The target is a DUF2242 domain-containing protein from Dechloromonas.

Target sequence: MFRSRLLRLSAVATLLAVAGCSTAPAPVYRLESFEAETPFQYHSDLPPLVLCEYGKRALLSQAYEVDASVPSNIRGSKFFQPQAEQQVQLRITLTCMGTGRDTTIYANALQTRYELKAGGSSTGLSVSGLGSISVPWPTDKNSLVKVGEETIADADFYRRLFVLIENLAE

Starting nanobody, numbered sequentially along its chain: EVQLVESGGGLVQTGDSLRLSCAASGSLVGAVAIAWFRQAPGKQRELVARVIFGIITEYADFAKVRFTISRDTAKQTVYLQMSSLRPEDTAVYYCAVNKDDDDYWGQGTQVTVSS

Backbone model:
Amino acid sequence: MFRSRLLRLSAVATLLAVAGCSTAPAPVYRLESFEAETPFQYHSDLPPLVLCEYGKRALLSQAYEVDASVPSNIRGSKFFQPQAEQQVQLRITLTCMGTGRDTTIYANALQTRYELKAGGSSTGLSVSGLGSISVPWPTDKNSLVKVGEETIADADFYRRLFVLIENLAE
Amino acid sequence: EVQLVESGGGLVQTGDSLRLSCAASGSLVGAVAIAWFRQAPGKQRELVARVIFGIITEYADFAKVRFTISRDTAKQTVYLQMSSLRPEDTAVYYCAVNKDDDDYWGQGTQVTVSS
Repeated sequence: MFRSRLLRLSAVATLLAVAGCSTAPAPVYRLESFEAETPFQYHSDLPPLVLCEYGKRALLSQAYEVDASVPSNIRGSKFFQPQAEQQVQLRITLTCMGTGRDTTIYANALQTRYELKAGGSSTGLSVSGLGSISVPWPTDKNSLVKVGEETIADADFYRRLFVLIENLAE
Repeated sequence: EVQLVESGGGLVQTGDSLRLSCAASGSLVGAVAIAWFRQAPGKQRELVARVIFGIITEYADFAKVRFTISRDTAKQTVYLQMSSLRPEDTAVYYCAVNKDDDDYWGQGTQVTVSS
């Protein structure tokens, strides 16, 4: 049974028009709409622990390393190398909440970007809006610099994840 | 919150091999870096070996041929296999993990190599 709740996206485009006229970016809190229906959740008639078991299997099937020590809070991690000098970590948290046969699974995906810099500096690369970020235990030969970290807000990312979970549950 | 406990240190002779273990009591899932460090008396702590992003290994020059870092994912345990030990390898050896922007350190295990 394919059940997808209506996904609603915030009107982010309205706020982007303001940023084009200023040297100072708009405050982040103005981008937050707090809508009741979001792409970060999926409703199911499965019990919470059953739904999260399928969430665990979904992440494992995509080669995520998974910590499921708390059965209703599944945490996965996967590393990507989109370019030779760039590494990306995706961390996905699935939280299943509900009573009986009325469950919601919430998903949060965090993307952390790293760049490898040659040289002996332990100082991170400074970029506009991101600041300097320390690397774990730099060496004289290599410095690994965290250059950004953000929540994935792309609705299609979460839709694909929830479709996979629903398909495994059939 | 990861807790690390090293073991396997001891007194050995020049040329011997020794395997250090680091048992984690929390999850290492998502750790960005896992490493072994050492500190000899009167010296600064120095990197011996590390694994970053789960697969990229790096060794200090003195360790490249003689030491191997590895991990047993099922046991949540990190290893340092040391061979051809020399008196200069005498130090306290520490296991370290970077996860979620935090550094976690073990208390260390003493390795003493006699001539």

All structures and outcomes here are computed predictions, plausible but untested by experiment.

## G30P

What happens when proline replaces G30 in the binder's CDR1?

G30P is predicted to be strongly deleterious. The glycine backbone hydrogen-bonds to target Q89, whereas the proline variant cannot be placed reliably on the target. Proline lacks an amide hydrogen and restricts the backbone, either of which could disrupt this contact. The starting design remains the template, the best design so far on which each variant is built.

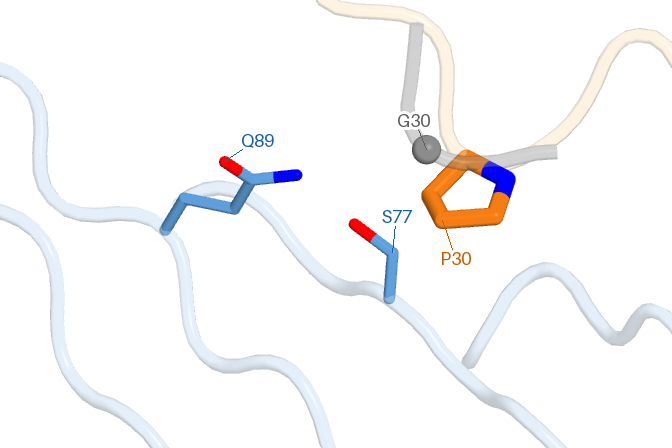
G30P near target S77 and Q89, with the old residue in gray, the new one in orange and target residues in blue. These views use one predicted model apiece and draw its polar contacts as dashes; the text follows the consensus of the predictions, so the two can differ.

## V29I

How does V29I, one added carbon in CDR1, fare?

Computed binding goes down, so V29 stays. Both side chains rest against target E65, V66 and D67, and the contacts alone do not explain the loss. Valine may simply fit this stretch of strand more closely.

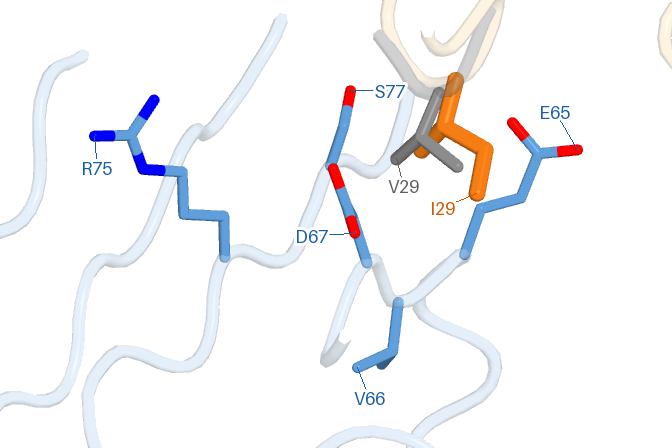
V29I beside target E65, V66, D67, R75 and S77.

## I56L

Does moving a side-chain branch in CDR2 with I56L matter?

The mutation is predicted to be neutral and is not kept. Isoleucine grazes target Q87 and leucine grazes target L116, so neither seems to bury enough surface to matter.

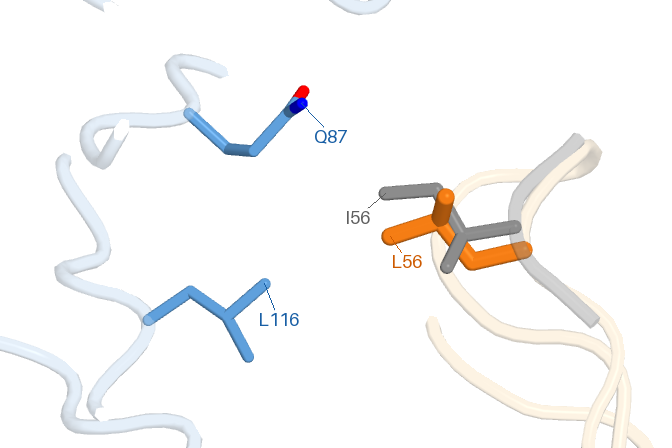
I56L with target Q87 and L116.

## G54N/N98Y

What does G54N/N98Y do, changing CDR2 and CDR3 together?

The modelled interface improves, and this variant becomes the template. G54 only brushes target F79, while N54 packs against it and hydrogen-bonds to target E65. Y98 meets target P136 and W137 as asparagine does, but offers their rings a broad aromatic face. Binder R50 loses its hydrogen bond to the target P136 backbone, and binder D103 leaves target W137. This variant alone cannot show which mutation supplies the gain.

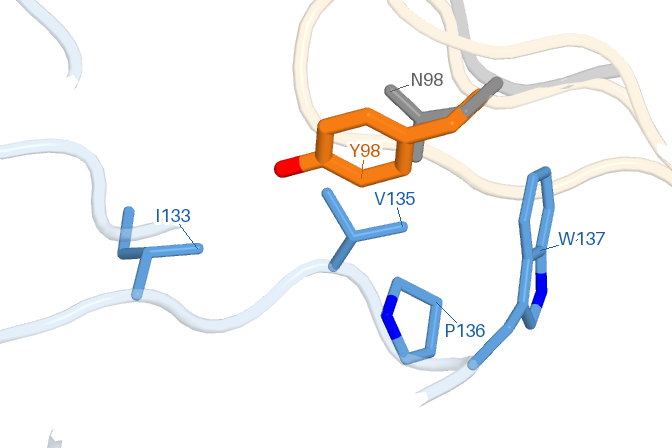
N98Y beside target I133, V135, P136 and W137.

## A33I

What follows from enlarging a CDR1 side chain with A33I?

A33I is computed to be favorable and joins the template. Alanine touches only target W137, whereas isoleucine also reaches target L144, and binder D103 regains its contact with W137. The longer side chain probably helps by filling space between two hydrophobic target residues.

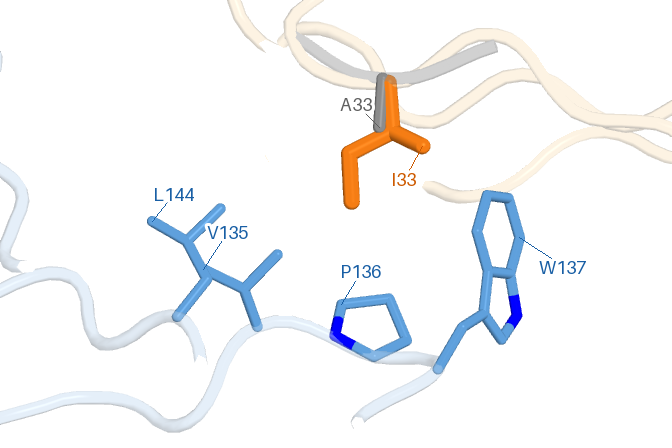
A33I among target V135, P136, W137 and L144.

## I33K

How does the same position respond to a charge, with I33K?

This variant is predicted to bind worse, and I33 is retained. Lysine still reaches target W137 and L144, but the binder shifts. Although binder D103 gains a hydrogen bond to W137, binder R50 and E58 lose theirs to the W137 backbone and target N142, and binder Y98 leaves target V135. A charged amine is probably costly among these nonpolar neighbors.

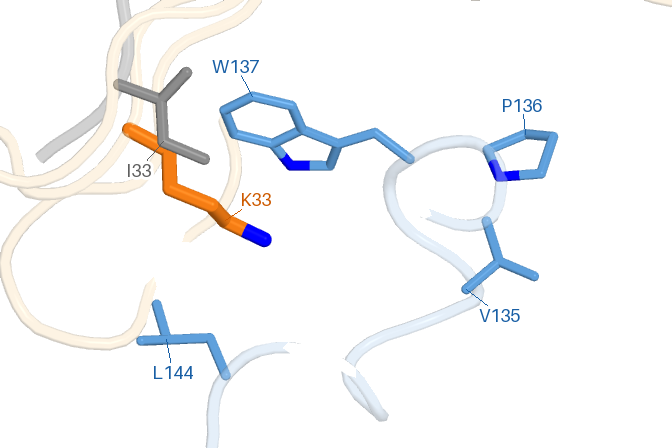
I33K among target V135, P136, W137 and L144.

## Y59G

What is the effect of removing a CDR2 ring with Y59G?

Computed binding is about unchanged, and the template keeps Y59. The tyrosine only skims target K141, and glycine makes no lasting contact, so there appears to be little to lose.

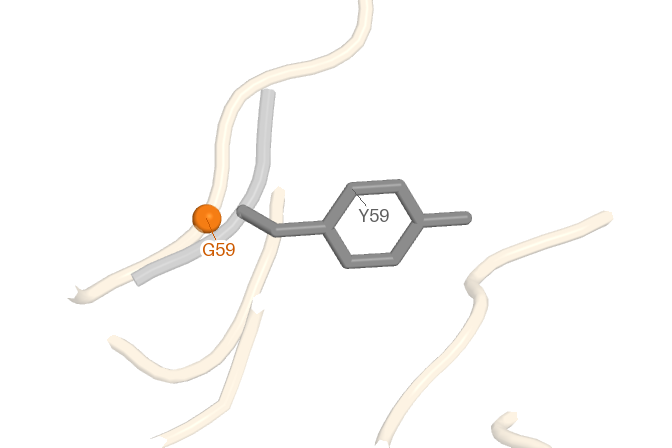
Y59G, with no target residue near enough to be drawn.

## F53W/Y98N

What results from F53W/Y98N, which enlarges one ring and removes another?

The modelled interface deteriorates sharply, and neither mutation is kept. W53 retains the target partners of F53 (F79, Q87, Y114 and L144) and adds L116. N98 meets target S128 in place of the V135, P136 and W137 covered by tyrosine. The binder repositions, with its I33 and R50 losing target W137 and its I33 and F37 meeting target L130. Crowding by tryptophan, loss of the tyrosine, or both could be responsible.

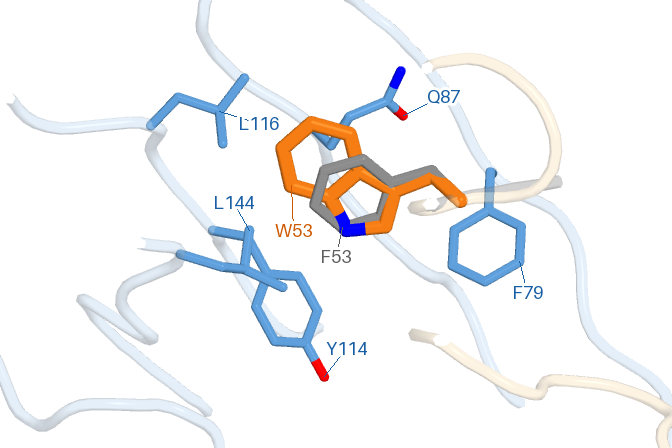
F53W with target F79, Q87, Y114, L116 and L144.

## V29F/V32I

How does CDR1 fare when V29F/V32I enlarges both valines?

The pair is computed to be highly unfavorable, so both valines stay. F29 extends beyond target E65, V66 and D67 to R75, G76 and S77, while I32 keeps valine's contacts with target F79 and Y114. The binder's G30 backbone gains a hydrogen bond to E65, but its N54 loses E65 and F79, and its S27 loses D67. The extra bulk seems to displace neighbors, though neither mutation can be singled out.

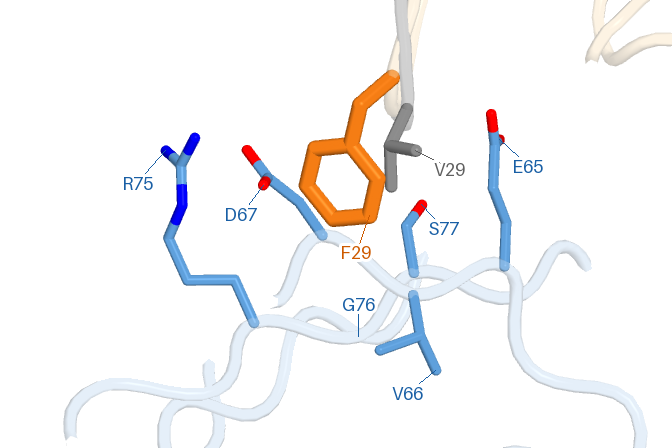
V29F beside target E65, V66, D67, R75, G76 and S77.

## V32P/D100I

What happens with V32P/D100I, a proline in CDR1 and a hydrophobic residue in CDR3?

Computed binding goes down steeply, and the template stands. P32 touches target L144 instead of F79 and Y114. D100 forms a salt bridge with target R91, whereas I100 finds no stable partner. The binder also moves, losing the hydrogen bonds from its R50 and E58 to target W137 and N142. Both the altered packing and the lost charge pair may contribute.

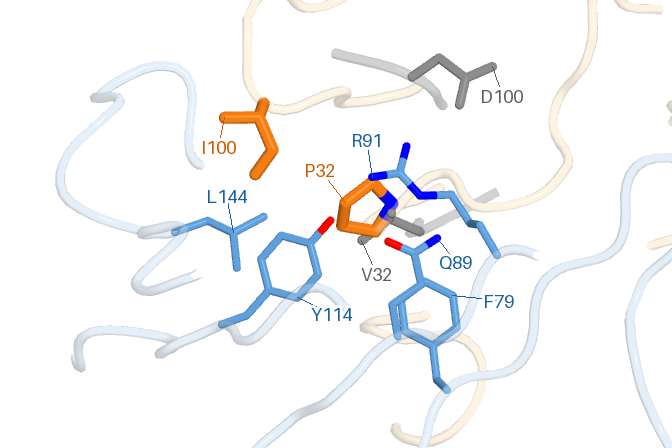
V32P/D100I with target F79, Q89, R91, Y114 and L144.

## D101T

What does removing the neighboring CDR3 charge with D101T do?

D101T is predicted to be deleterious and is dropped. Aspartate forms a salt bridge with target K146 while lying near the like charge of target E149. Threonine avoids that repulsion but hardly reaches K146, which suggests that the salt bridge is worth more than the repulsion costs.

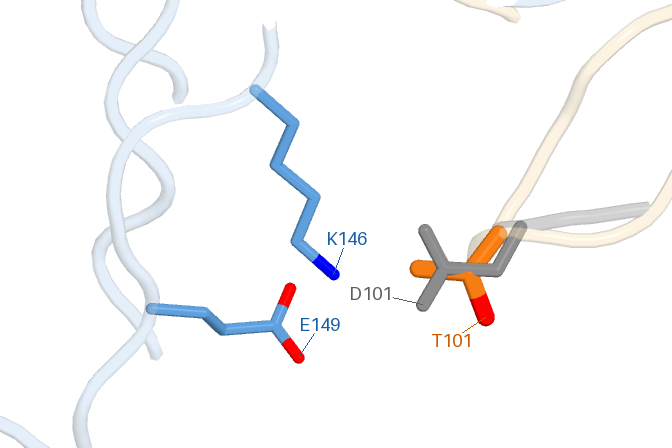
D101T near target K146 and E149.

## I52M

How does an unbranched side chain in CDR2, from I52M, compare?

This variant is predicted to bind better and becomes the template. Isoleucine makes only glancing contact with target L144, while methionine settles against target L116. Its length and flexibility probably let it reach a hydrophobic surface that isoleucine cannot.

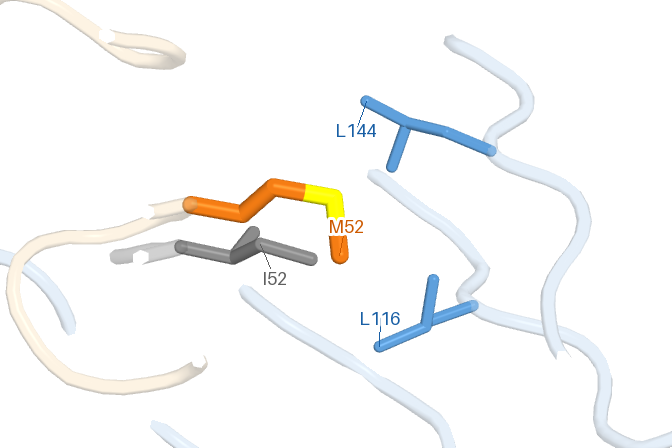
I52M with target L116 and L144.

## V29R/F53V

What comes of V29R/F53V, which adds a charge to CDR1 and takes a ring from CDR2?

The variant is predicted to bind far worse and is set aside. R29 keeps target E65 but loses V66 and D67. V53 gives up the ring's packing with target F79, Q87, Y114 and L144, making only a backbone hydrogen bond to Q87. As the binder shifts, its R50 finds new hydrogen bonds, but its N54 and R71 lose their polar links to E65. Either mutation could drive the decline.

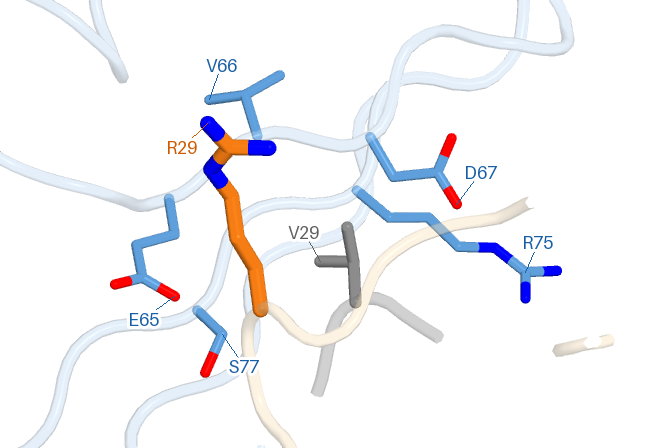
V29R beside target E65, V66, D67, R75 and S77.

## Y59F

Does removing a hydroxyl with Y59F make a difference?

The modelled interface holds about level, so the template is unchanged. Here Y59 has no persistent target contact, and F59 only brushes target K141. As with glycine, the position appears peripheral.

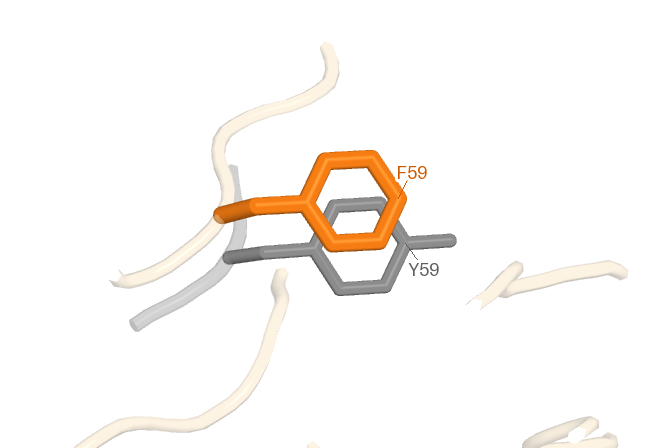
Y59F, with no target residue close enough to show.

## V32S/D102Q

How do the two neutral polar residues of V32S/D102Q fare?

Together they are predicted to be strongly deleterious, and neither is kept. Serine trades valine's packing against target F79 and Y114 for a hydrogen bond to Y114, and the binder moves. Position 102 has no steady partner before or after. Lost hydrophobic packing at 32 is therefore the likelier cause, although this variant does not isolate it.

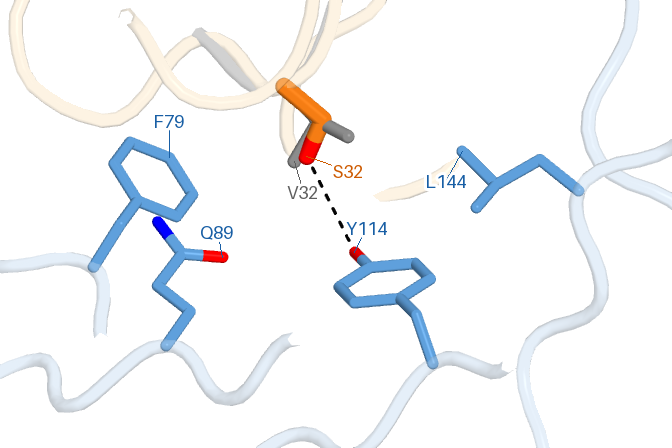
V32S with target F79, Q89, Y114 and L144.

## V32P

What does V32P do by itself?

It is computed to be unfavorable, and V32 stays. Proline keeps the contacts with target F79 and Y114, but the binder shifts. New hydrogen bonds from its S27 and G30 to target D67 and E65 do not compensate, perhaps because proline distorts the loop. The loss is smaller than for V32P/D100I, suggesting that D100I has its own cost, though the two templates differ at position 52.

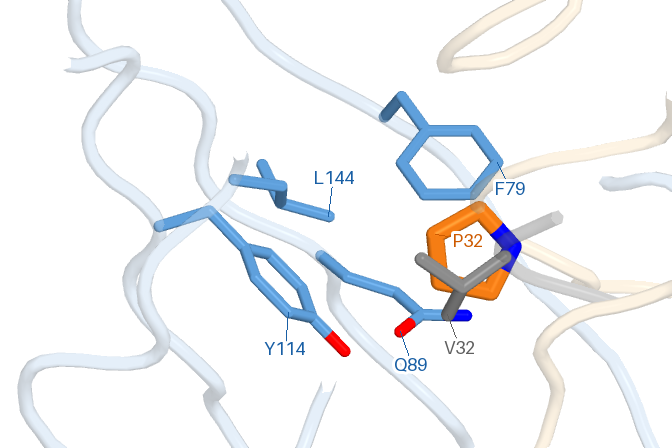
V32P with target F79, Q89, Y114 and L144.

## D102F

What happens when D102F puts an aromatic ring in CDR3?

D102F is predicted to be neutral and is not adopted. Neither side chain holds a contact with the target, so the ring apparently has nothing to bury against. This tolerance also supports V32S as the main cause of the loss in V32S/D102Q.

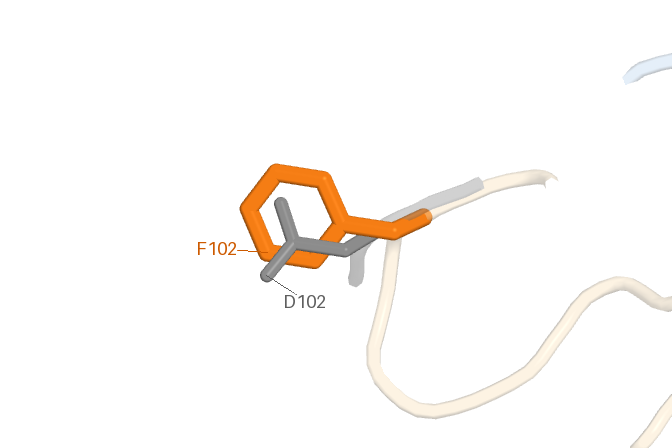
D102F, with no target residue within drawing range.

## N54G

What does restoring the original CDR2 glycine with N54G do?

Computed binding stays about the same, and the template keeps N54. Glycine loses the hydrogen bond to target E65 and most of the contact with target F79, while binder E58 gains packing against target T139. The asparagine thus seems dispensable, which points to N98Y as the likelier source of the gain from G54N/N98Y.

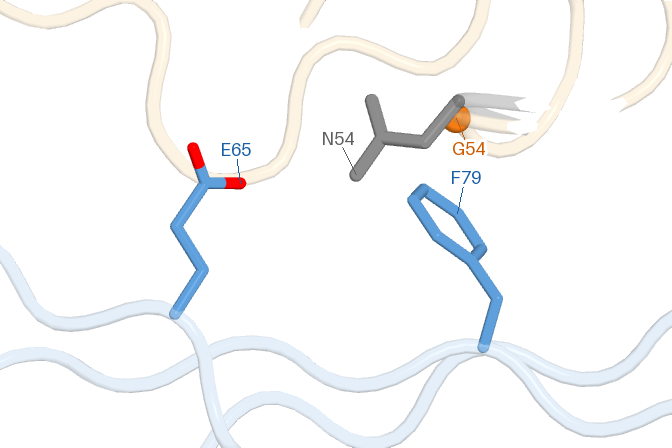
N54G near target E65 and F79.

## The resulting design

The best design carries A33I/I52M/G54N/N98Y. It is predicted to bind far better than the starting nanobody, and its interface is modelled with confidence.

Final sequence: EVQLVESGGGLVQTGDSLRLSCAASGSLVGAVIIAWFRQAPGKQRELVARVMFNIITEYADFAKVRFTISRDTAKQTVYLQMSSLRPEDTAVYYCAVYKDDDDYWGQGTQVTVSS

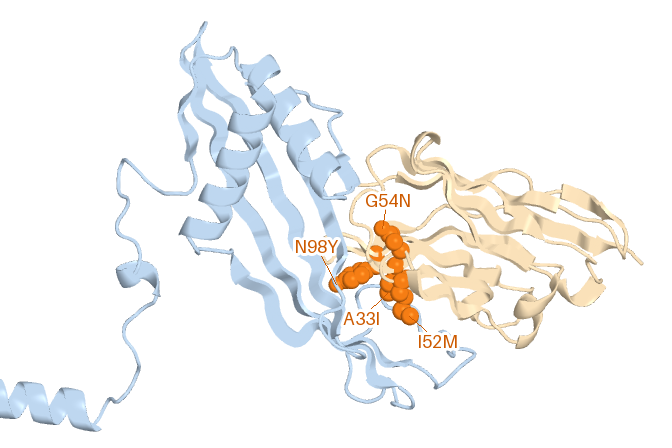
The whole final complex, with the target in pale blue, the binder in pale orange and the side chains that differ from the start as orange spheres.

## What this target wants from a binder

The predictions favor well-fitted hydrophobic side chains against target F79, Y114, L116 and L144. The binder supplies a compact V32, a branched I33, a flexible M52 and an aromatic F53. Tyrosine also appears favored at binder position 98. It packs against target P136 and W137 when introduced, though it is not among the steady contacts of the final model, where framework F37 meets W137.

Around this patch, the predictions favor valine at binder position 29 against target E65 to D67, and glycine at 30 with its backbone bond to target Q89. They also favor acidic residues at binder positions 100 and 101, paired with target R91 and K146, with the more direct evidence for 101. Binder R71 forms a further salt bridge with target E65, but its contribution is untested.

The changes to avoid in the binder are proline at 30 or 32, extra bulk at 29, lysine at 33, loss of the CDR3 salt bridges, and probably a small polar residue at 32. Replacing F53 looks risky, although that rests on double mutations. The substitutions tried alone at 54, 56, 59 and 102 leave predicted binding about unchanged, so these positions seem to offer the most freedom.